A glutamate projects from an acidic helix of 60S ribosomal protein L22, from a Candidatus Helarchaeota archaeon. That helix, the neighbouring strands and several loops formed the site for a nanobody binder.

Target sequence: MAEDSERDVSVSYVIDADHLTWVEDRLVDELGTFVEERLPAGSVVDRSGKNVLIGFTENRINKRQLKTFLKKFLHKFEIKEKFRVISTADEEFKIQKRKGLDFREL

Starting nanobody: EVQLVESGGGLVQAGGSLGLSCSASGLTVSKSANGWYRQAPGKQREFVARIGVGGGPKYADTVKGRFTISRDNAKNTVYLQMNSLKPEDTAVYYCSSRRFGRPEYWGQGTLVTVSS

In silico complex, binder last:
Amino acid sequence: MAEDSERDVSVSYVIDADHLTWVEDRLVDELGTFVEERLPAGSVVDRSGKNVLIGFTENRINKRQLKTFLKKFLHKFEIKEKFRVISTADEEFKIQKRKGLDFREL
Amino acid sequence: EVQLVESGGGLVQAGGSLGLSCSASGLTVSKSANGWYRQAPGKQREFVARIGVGGGPKYADTVKGRFTISRDNAKNTVYLQMNSLKPEDTAVYYCSSRRFGRPEYWGQGTLVTVSS
């Protein structure tokens, strides 16, 4: 049964990827693509500035599942030594650059 | 006014191919996650394929390797190429569009019948 427009597609999760842009801006797009490929069929993922926005029109995932996908992203792109995933709000994560790196390394 | 109009449905023999189109007006397909779903008589609507905002495709396991989703941004149209068709693919096929800040939109459907 086709679903008619009852409510606008809304943002369910925000990923603050600002620190990824310190290495390479394209990593924000890669994060978006990586996550979208693993989300349920009815998901929407889009970039807004330095954020990745995620919404659902069907089945959604919980915050723990999303955190797992973000950690897998860091592993696949071989940057887990440089970044970590921090929960910053109920429906928000930040990809934060690890301490111990300074301007001489980047 | 937003409209999604499917076309290309019809009768085809098993093993054959068929191409579906979804023409959009009132929205821009390049800024949306666009999908195809299908519903056979007496069954729930099921996911077939999606092309994300970034252009990456996703397919249901039952159609992987046989179906290909694509889009033509200049024509504001989404396509579903269906190869190696089976009687189990018989259904009404619907296209959908999802984008933040807008409702989810659906087309009217186009019937695909695959005869053995």
């Amino acid at each position: 049964m086709a679903e008619d427009s009852e409510r606008d597609v809304s943002v369910s999760y925000v990923i603050d990827a600002d620190h990824l842009t310190w290495v390479e801006d394209r990593l924000v797009d890669e994060l978006g693509t990586f996550v979208e490929e693993r989300l349920p069929a009815g998901s929407v993922v889009d970039r807004s500035g330095k954020n990745v926005l995620i919404g659902f029109t069907e089945n959604r995932i919980n915050k723990r599942q999303l955190k797992t996908f973000l950690k897998k992203f860091l592993h696949k792109f071989e940057i887990k030594e440089k970044f970590r995933v921090i929960s910053t709000a109920d429906e928000e994560f930040k990809i934060q650059k690890r301490k111990g790196l300074d301007f001489r390394e980047l | 006014e937003v409209q999604l109009v499917e076309s290309g449905g019809g009768l085809v023999q098993a093993g054959g191919s068929l191409g579906l189109s979804c023409s959009a007006s009132g929205l821009t397909v390049s800024k949306s996650a666009n999908g195809w779903y299908r519903q056979a008589p007496g069954k729930q609507r099921e996911f077939v394929a999606r092309i994300g905002v970034g252009g990456g495709p996703k397919y249901a396991d039952t159609v992987k390797g046989r179906f290909t989703i694509s889009r033509d941004n200049a024509k504001n149209t989404v396509y579903l190429q269906m190869n190696s068709l089976k009687p189990e693919d018989t259904a009404v096929y619907y296209c959908s569009s999802r984008r933040f800040g807008r409702p989810e939109y659906w087309g009217q459907g186009t019937l695909v019948t695959v005869s053995s």

All structures and outcomes here were predicted by computation, and none was tested by experiment. Numbering runs sequentially along each chain rather than following an antibody scheme, and every substitution was in the binder.

At the start, binder Phe100 in CDR3 lay across a largely hydrophobic target patch that included Val11, Val44 and Leu53. Binder Gly101 and Arg102 made backbone-to-backbone hydrogen bonds with target Val9, while binder Phe47 and Lys58 rested against target Ala41. The helix glutamate, target Glu36, faced CDR2.

## Design 1

Gly54Phe + Phe100Leu was expected to be a stronger binder than the start. In CDR2, Gly54 had only grazed target Glu36. Phe54 spread over target Asp29, Gly32, Thr33 and Glu36 on the helix and Val45, Asp46 and Arg47 on the adjacent strand. Its backbone and that of binder Gly56 also hydrogen-bonded to Glu36.

Leu100 kept only target Val44 and Leu53 from the broad Phe100 footprint, and binder Tyr37 lost its hydrogen bond to target Glu58. The ring bridging helix and strand plausibly outweighed those losses, though the substitutions were not separated. This became the running best.

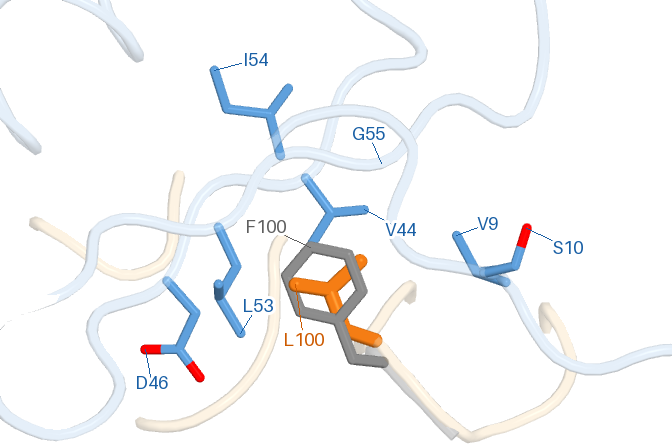
Phe100Leu beside target Val9, Val44 and Leu53, with the old side chain gray, the new one orange and target residues blue. Throughout, dashed lines are the polar contacts of just the one model drawn; the description keeps to bonds found in a majority of the models.

## Design 2

With Arg50Tyr + Gly52Asn + Arg99Lys, the modelled interaction got far weaker than in the running best, and the binder could not be placed reliably. In CDR2, Arg50 had hydrogen-bonded to the backbone of target Glu36, which Gly52 just brushed. Arg99 in CDR3 had made little contact. Losing that bond or crowding the helix could have been responsible. Design 1 was retained.

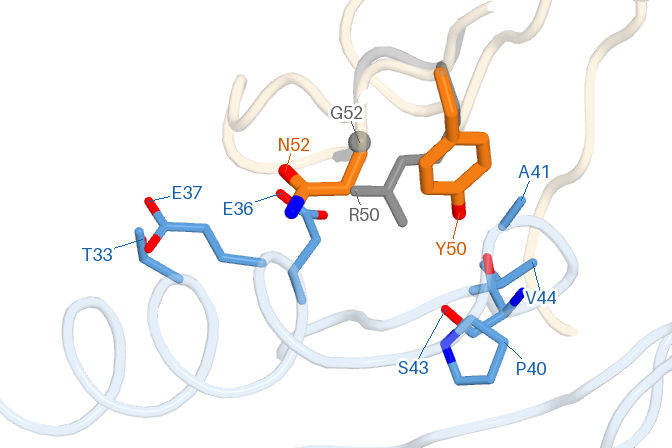
Arg50Tyr + Gly52Asn laid onto the earlier pose, near target Glu36, Glu37 and Ala41.

## Design 3

Phe54Ser + Gly55Ser weakened the modelled interaction and was dropped. Both CDR2 serines hydrogen-bonded to target Glu36, and Ser54 also bonded to target Thr33. However, the ring's packing across helix and strand disappeared, as did the backbone bond from binder Gly56. Small polar groups, which must give up water to form such bonds, apparently could not replace the buried aromatic surface.

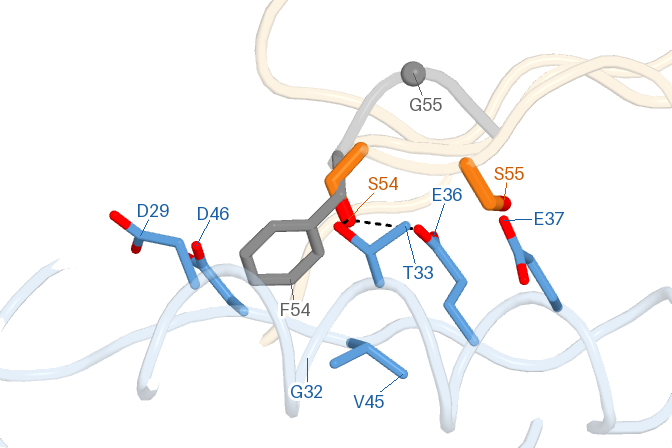
Phe54Ser + Gly55Ser with target Thr33, Glu36, Glu37 and Val45.

## Design 4

Phe54Asn + Pro103Trp + Glu104Asn was expected to be a much weaker binder than the running best. No dependable arrangement of the complex emerged. Pro103 and Glu104 in CDR3 had only skimmed the target, mostly near its N-terminus, so removal of the extensively packed Phe54 was the likeliest cause, though the bulky tryptophan may have contributed. None was kept.

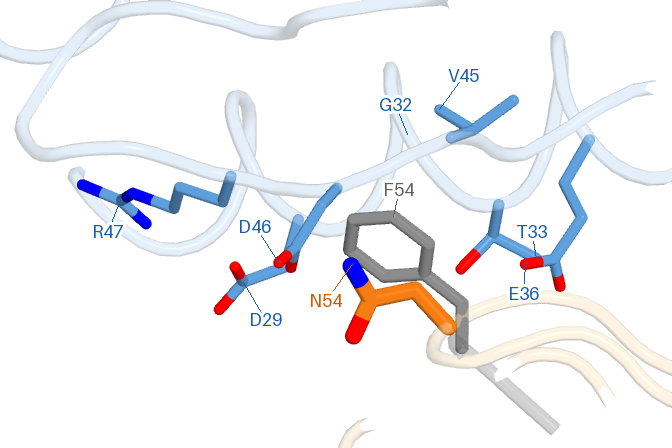
Phe54Asn laid onto the earlier pose, among target Asp29, Thr33, Glu36 and Val45.

## Design 5

The modelled interaction got stronger with Val53Ile + Arg99Ser. In CDR2, Ile53 preserved the valine's backbone hydrogen bond to target Glu36 and, being slightly larger, also reached target Asp46. Ser99, like the arginine, made only glancing contact with target Val9 and Val44. The added packing was the visible difference, but an effect of removing the arginine could not be excluded. Both substitutions entered the running best.

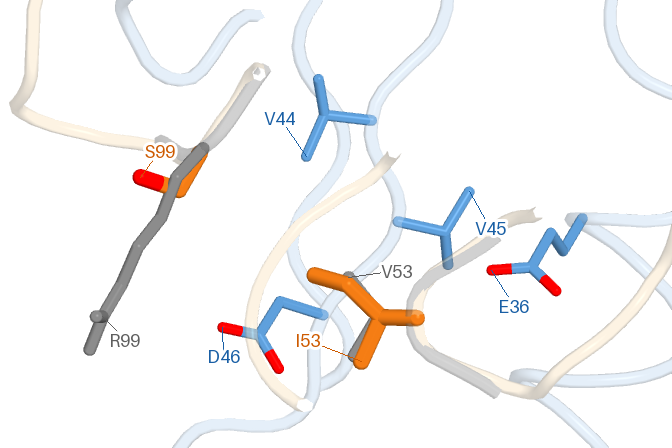
Val53Ile + Arg99Ser with target Glu36, Val44, Val45 and Asp46.

## Design 6

Ser30Gly + Arg98Ala left the modelled interaction essentially unchanged. Position 30 in CDR1 had no persistent target contact either way. In CDR3, alanine gave up the arginine's hydrogen bond to the target Ala41 backbone and most of its contact with target Val44 and Thr57. Binder Arg50 took over the Ala41 bond and binder Lys58 gained one to the target Glu36 backbone, which may have compensated. Design 5 remained the running best.

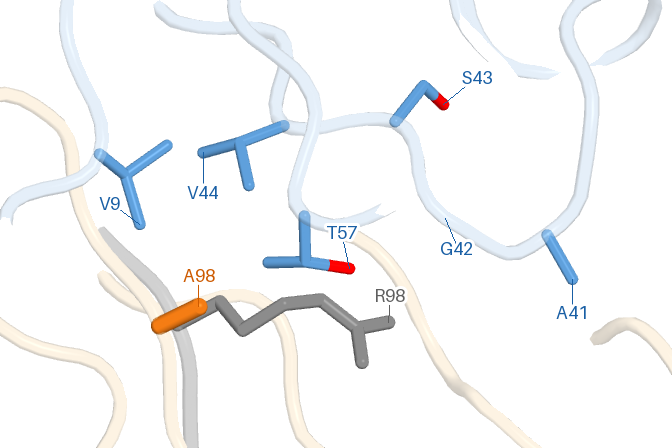
Arg98Ala near target Ala41, Val44 and Thr57.

## Design 7

Ile53Val + Phe54Glu + Arg98His made the modelled interaction far weaker, leaving no trustworthy pose, and was discarded. Valine at 53 and the loss of Arg98 had each been tolerated before, which pointed toward Glu54. In the previous pose, its carboxylate would have replaced the ring among target Asp29, Glu36 and Asp46, probably adding charge repulsion to lost packing.

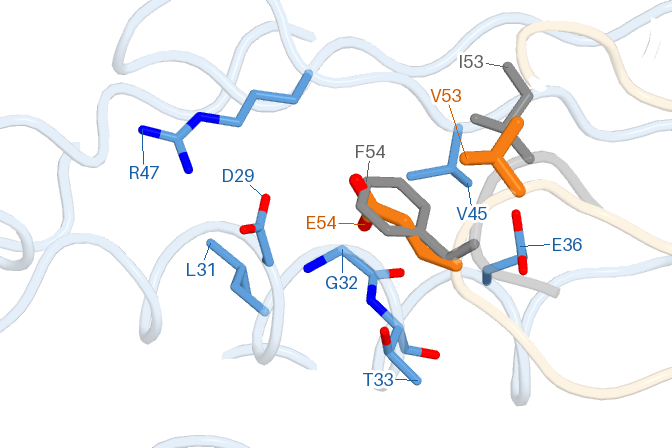
Ile53Val + Phe54Glu laid onto the earlier pose, beside target Asp29, Thr33, Glu36 and Val45.

## Design 8

Phe54Glu + Glu104Gly was expected to be a far weaker binder than design 5, and its position on the target was uncertain. Binder Glu104 had leaned on target Thr57, a small contact beside that of Phe54. The recurrence of Glu54 with a different companion supported the inference that an acid did not suit this acidic surface. Neither substitution was kept.

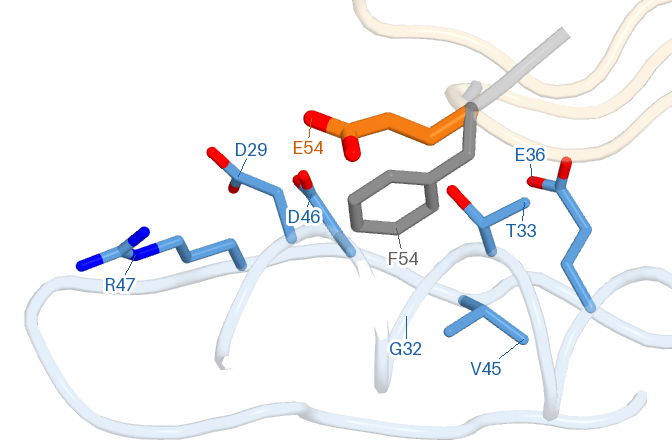
Phe54Glu laid onto the earlier pose, with target Asp29, Glu36 and Asp46.

## Design 9

With Phe54Leu + Arg102Ser, the modelled interaction got weaker, so the running best stood. Ser102 maintained the backbone pairing with target Val9. Leu54 still met target Gly32 and Glu36, and its backbone bonded to Thr33 and Glu36, but it no longer reached target Asp29, Val45 or Asp46. Hydrophobicity alone seemed insufficient, since spanning helix and strand apparently took the broader ring.

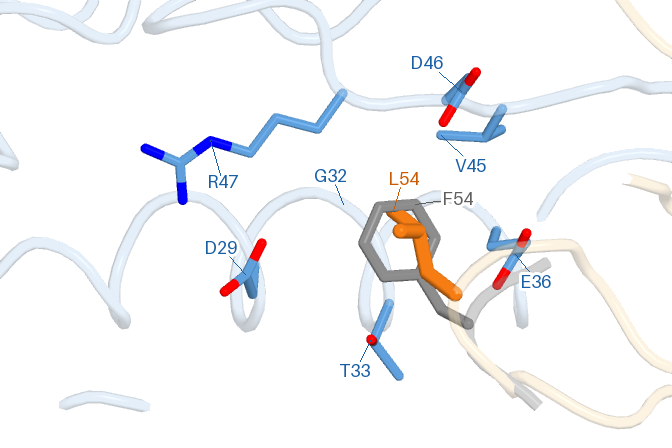
Phe54Leu among target Gly32, Glu36, Val45 and Asp46.

## Design 10

A weaker binder was expected from Phe54Asn + Leu100Met, and design 5 stayed in place. Asn54 hydrogen-bonded to target Glu36 and the Val45 backbone, but its packing shrank to target Thr33 and Glu36. Met100 kept the leucine's contacts with target Val11, Val44 and Leu53 and extended to target Ile54 and Gly55. These additions seemingly did not repay the loss of the ring.

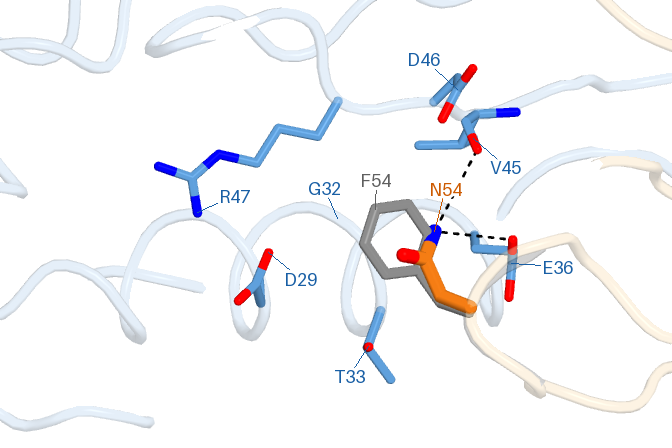
Phe54Asn beside target Thr33, Glu36 and Val45.

## Design 11

Ser32Ala + Gly56Ser + Arg98Ala gave a stronger modelled interaction. In CDR2, Ser56 kept the glycine's backbone bond to target Glu36, added a side-chain hydrogen bond to it, and settled against target Glu36 and Glu37. As Ala98 withdrew from the target, binder Arg50 bonded to the backbones of target Ala41 and Gly42. Position 32 in CDR1 had no lasting contact before or after.

Because Arg98Ala had been part of a neutral pair in design 6, the Ser56 hydroxyl was the most plausible source of the gain, although it was not isolated. All three substitutions joined the running best.

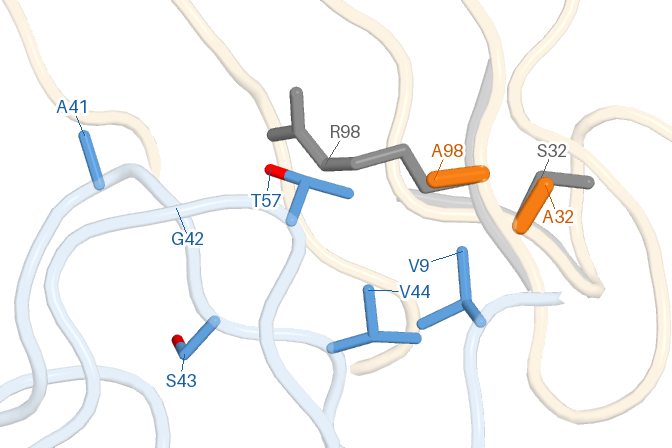
Ser32Ala + Arg98Ala with target Ala41, Gly42, Val44 and Thr57.

## Design 12

Gly52Arg + Leu100Asn was expected to be a much weaker binder than design 11, and no reliable complex was found. Arginine put a long side chain where glycine had lain close to target Glu36. Asparagine brought a polar amide to the hydrophobic patch of target Val11, Val44 and Leu53. Either could have disrupted the interface, and both were dropped.

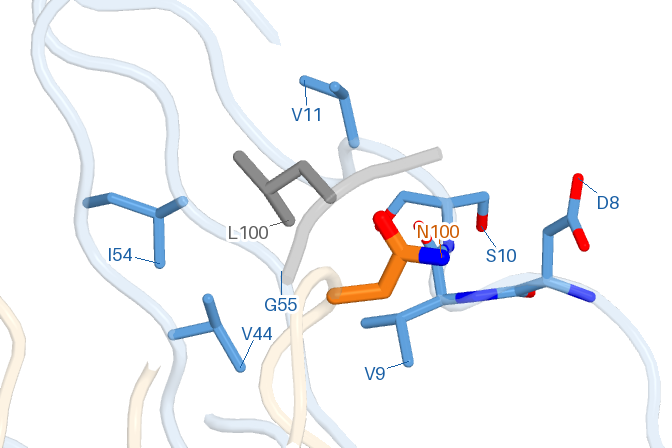
Leu100Asn laid onto the earlier pose, near target Val9, Val11 and Val44.

## Design 13

After Gly52His + Ile53Lys, the modelled interaction got far weaker and the binder adopted a different pose. Both positions had been next to target Glu36. Now His52 lay against target Val14 and Glu91, and Lys53 against target Ser10. Although lysine might seem suited to an acidic site, the enlarged CDR2 apparently no longer fitted there. The running best was unchanged.

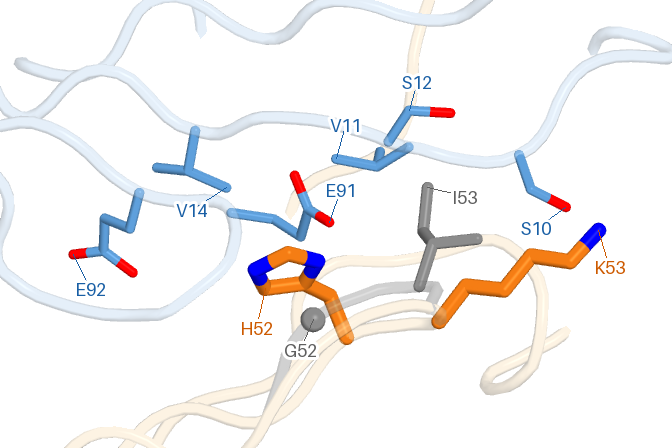
Gly52His + Ile53Lys with the old binder laid onto the new pose, near target Ser10, Val14 and Glu91.

## Design 14

Ala98Thr + Pro103Arg was expected to bind about as well as the running best and was not adopted. Both CDR3 positions had made only faint contact. Thr98 now rested on target Val9 and Val44, while Arg103 formed a salt bridge with target Asp4 and a backbone hydrogen bond to target Asp8. The contacts did not explain the lack of gain, though bonds to an exposed, possibly mobile terminus are often worth little.

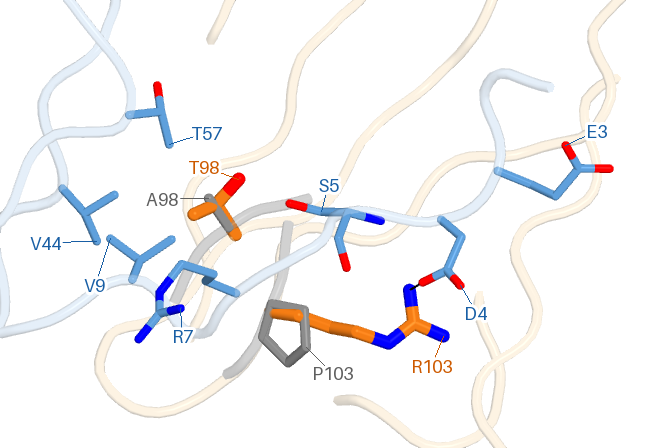
Ala98Thr + Pro103Arg with target Asp4, Val9 and Val44.

## Design 15

Ala98Ser + Arg102Gly made no appreciable difference to the modelled interaction. Ser98 stayed as marginal as the alanine, and Gly102 retained the backbone pairing with target Val9. That pairing needs no side chain, which probably explained why the arginine was dispensable. Design 11 was retained.

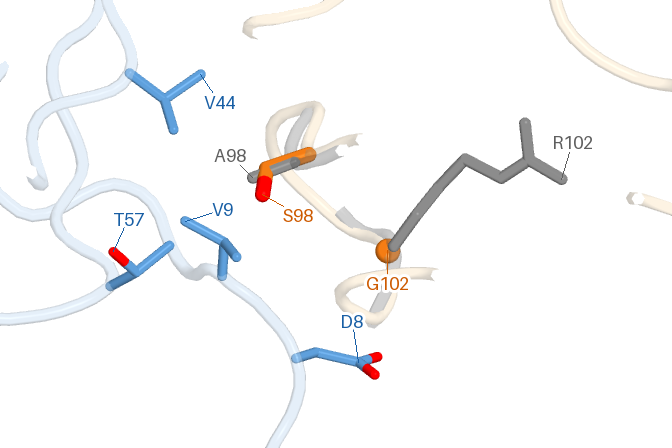
Ala98Ser + Arg102Gly beside target Asp8, Val9, Val44 and Thr57.

## Design 16

Gly52Arg + Ser56Gly greatly weakened the modelled interaction and was set aside. Arg52 pressed against target Glu36 and Glu37, while position 56 lost its hold on both. Binder Arg50 and Lys58 also lost their bonds to the backbones of target Gly42 and Glu36, respectively. Since Gly56 had been compatible with earlier running bests, the arginine probably did most of the damage by displacing the loop.

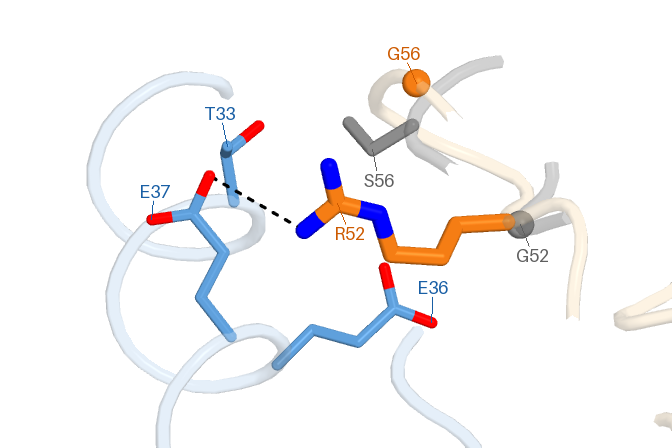
Gly52Arg + Ser56Gly with the old binder laid onto the new pose, near target Thr33, Glu36 and Glu37.

## Overall result

Design 11 was the best overall. It was expected to be a far stronger binder than the start, with a confidently predicted interface, and carried Ser32Ala + Val53Ile + Gly54Phe + Gly56Ser + Arg98Ala + Arg99Ser + Phe100Leu.

Its sequence: EVQLVESGGGLVQAGGSLGLSCSASGLTVSKAANGWYRQAPGKQREFVARIGIFGSPKYADTVKGRFTISRDNAKNTVYLQMNSLKPEDTAVYYCSSASLGRPEYWGQGTLVTVSS

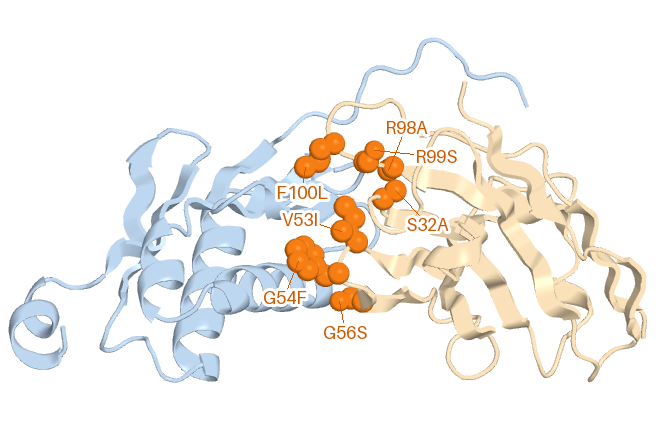
The whole final complex, with the target pale blue, the binder pale orange and side chains differing from the start as orange spheres.

## What the predictions favored

The predictions favored a CDR2 fitted closely around target Glu36, bonding to it through the backbone of binder residues 53 to 56. The preferred loop had glycine at 52, isoleucine at 53, an aromatic ring at 54 spanning helix and strand, and a small hydrogen-bond donor at 56. Binder Arg50 and Lys58 secured the nearby target backbone. In CDR3, a hydrophobic residue such as leucine at 100 covered target Val11, Val44 and Leu53, while the backbone of binder 101 and 102 paired with target Val9. Binder positions 98, 102 and 103 tolerated varied side chains.

Substitutions always came in groups, so individual preferences remained inferences. The predictions consistently disfavored designs with added bulk at binder position 52 or with a smaller, polar or especially acidic residue in place of Phe54. Less certainly, they also argued against a polar residue at binder position 100.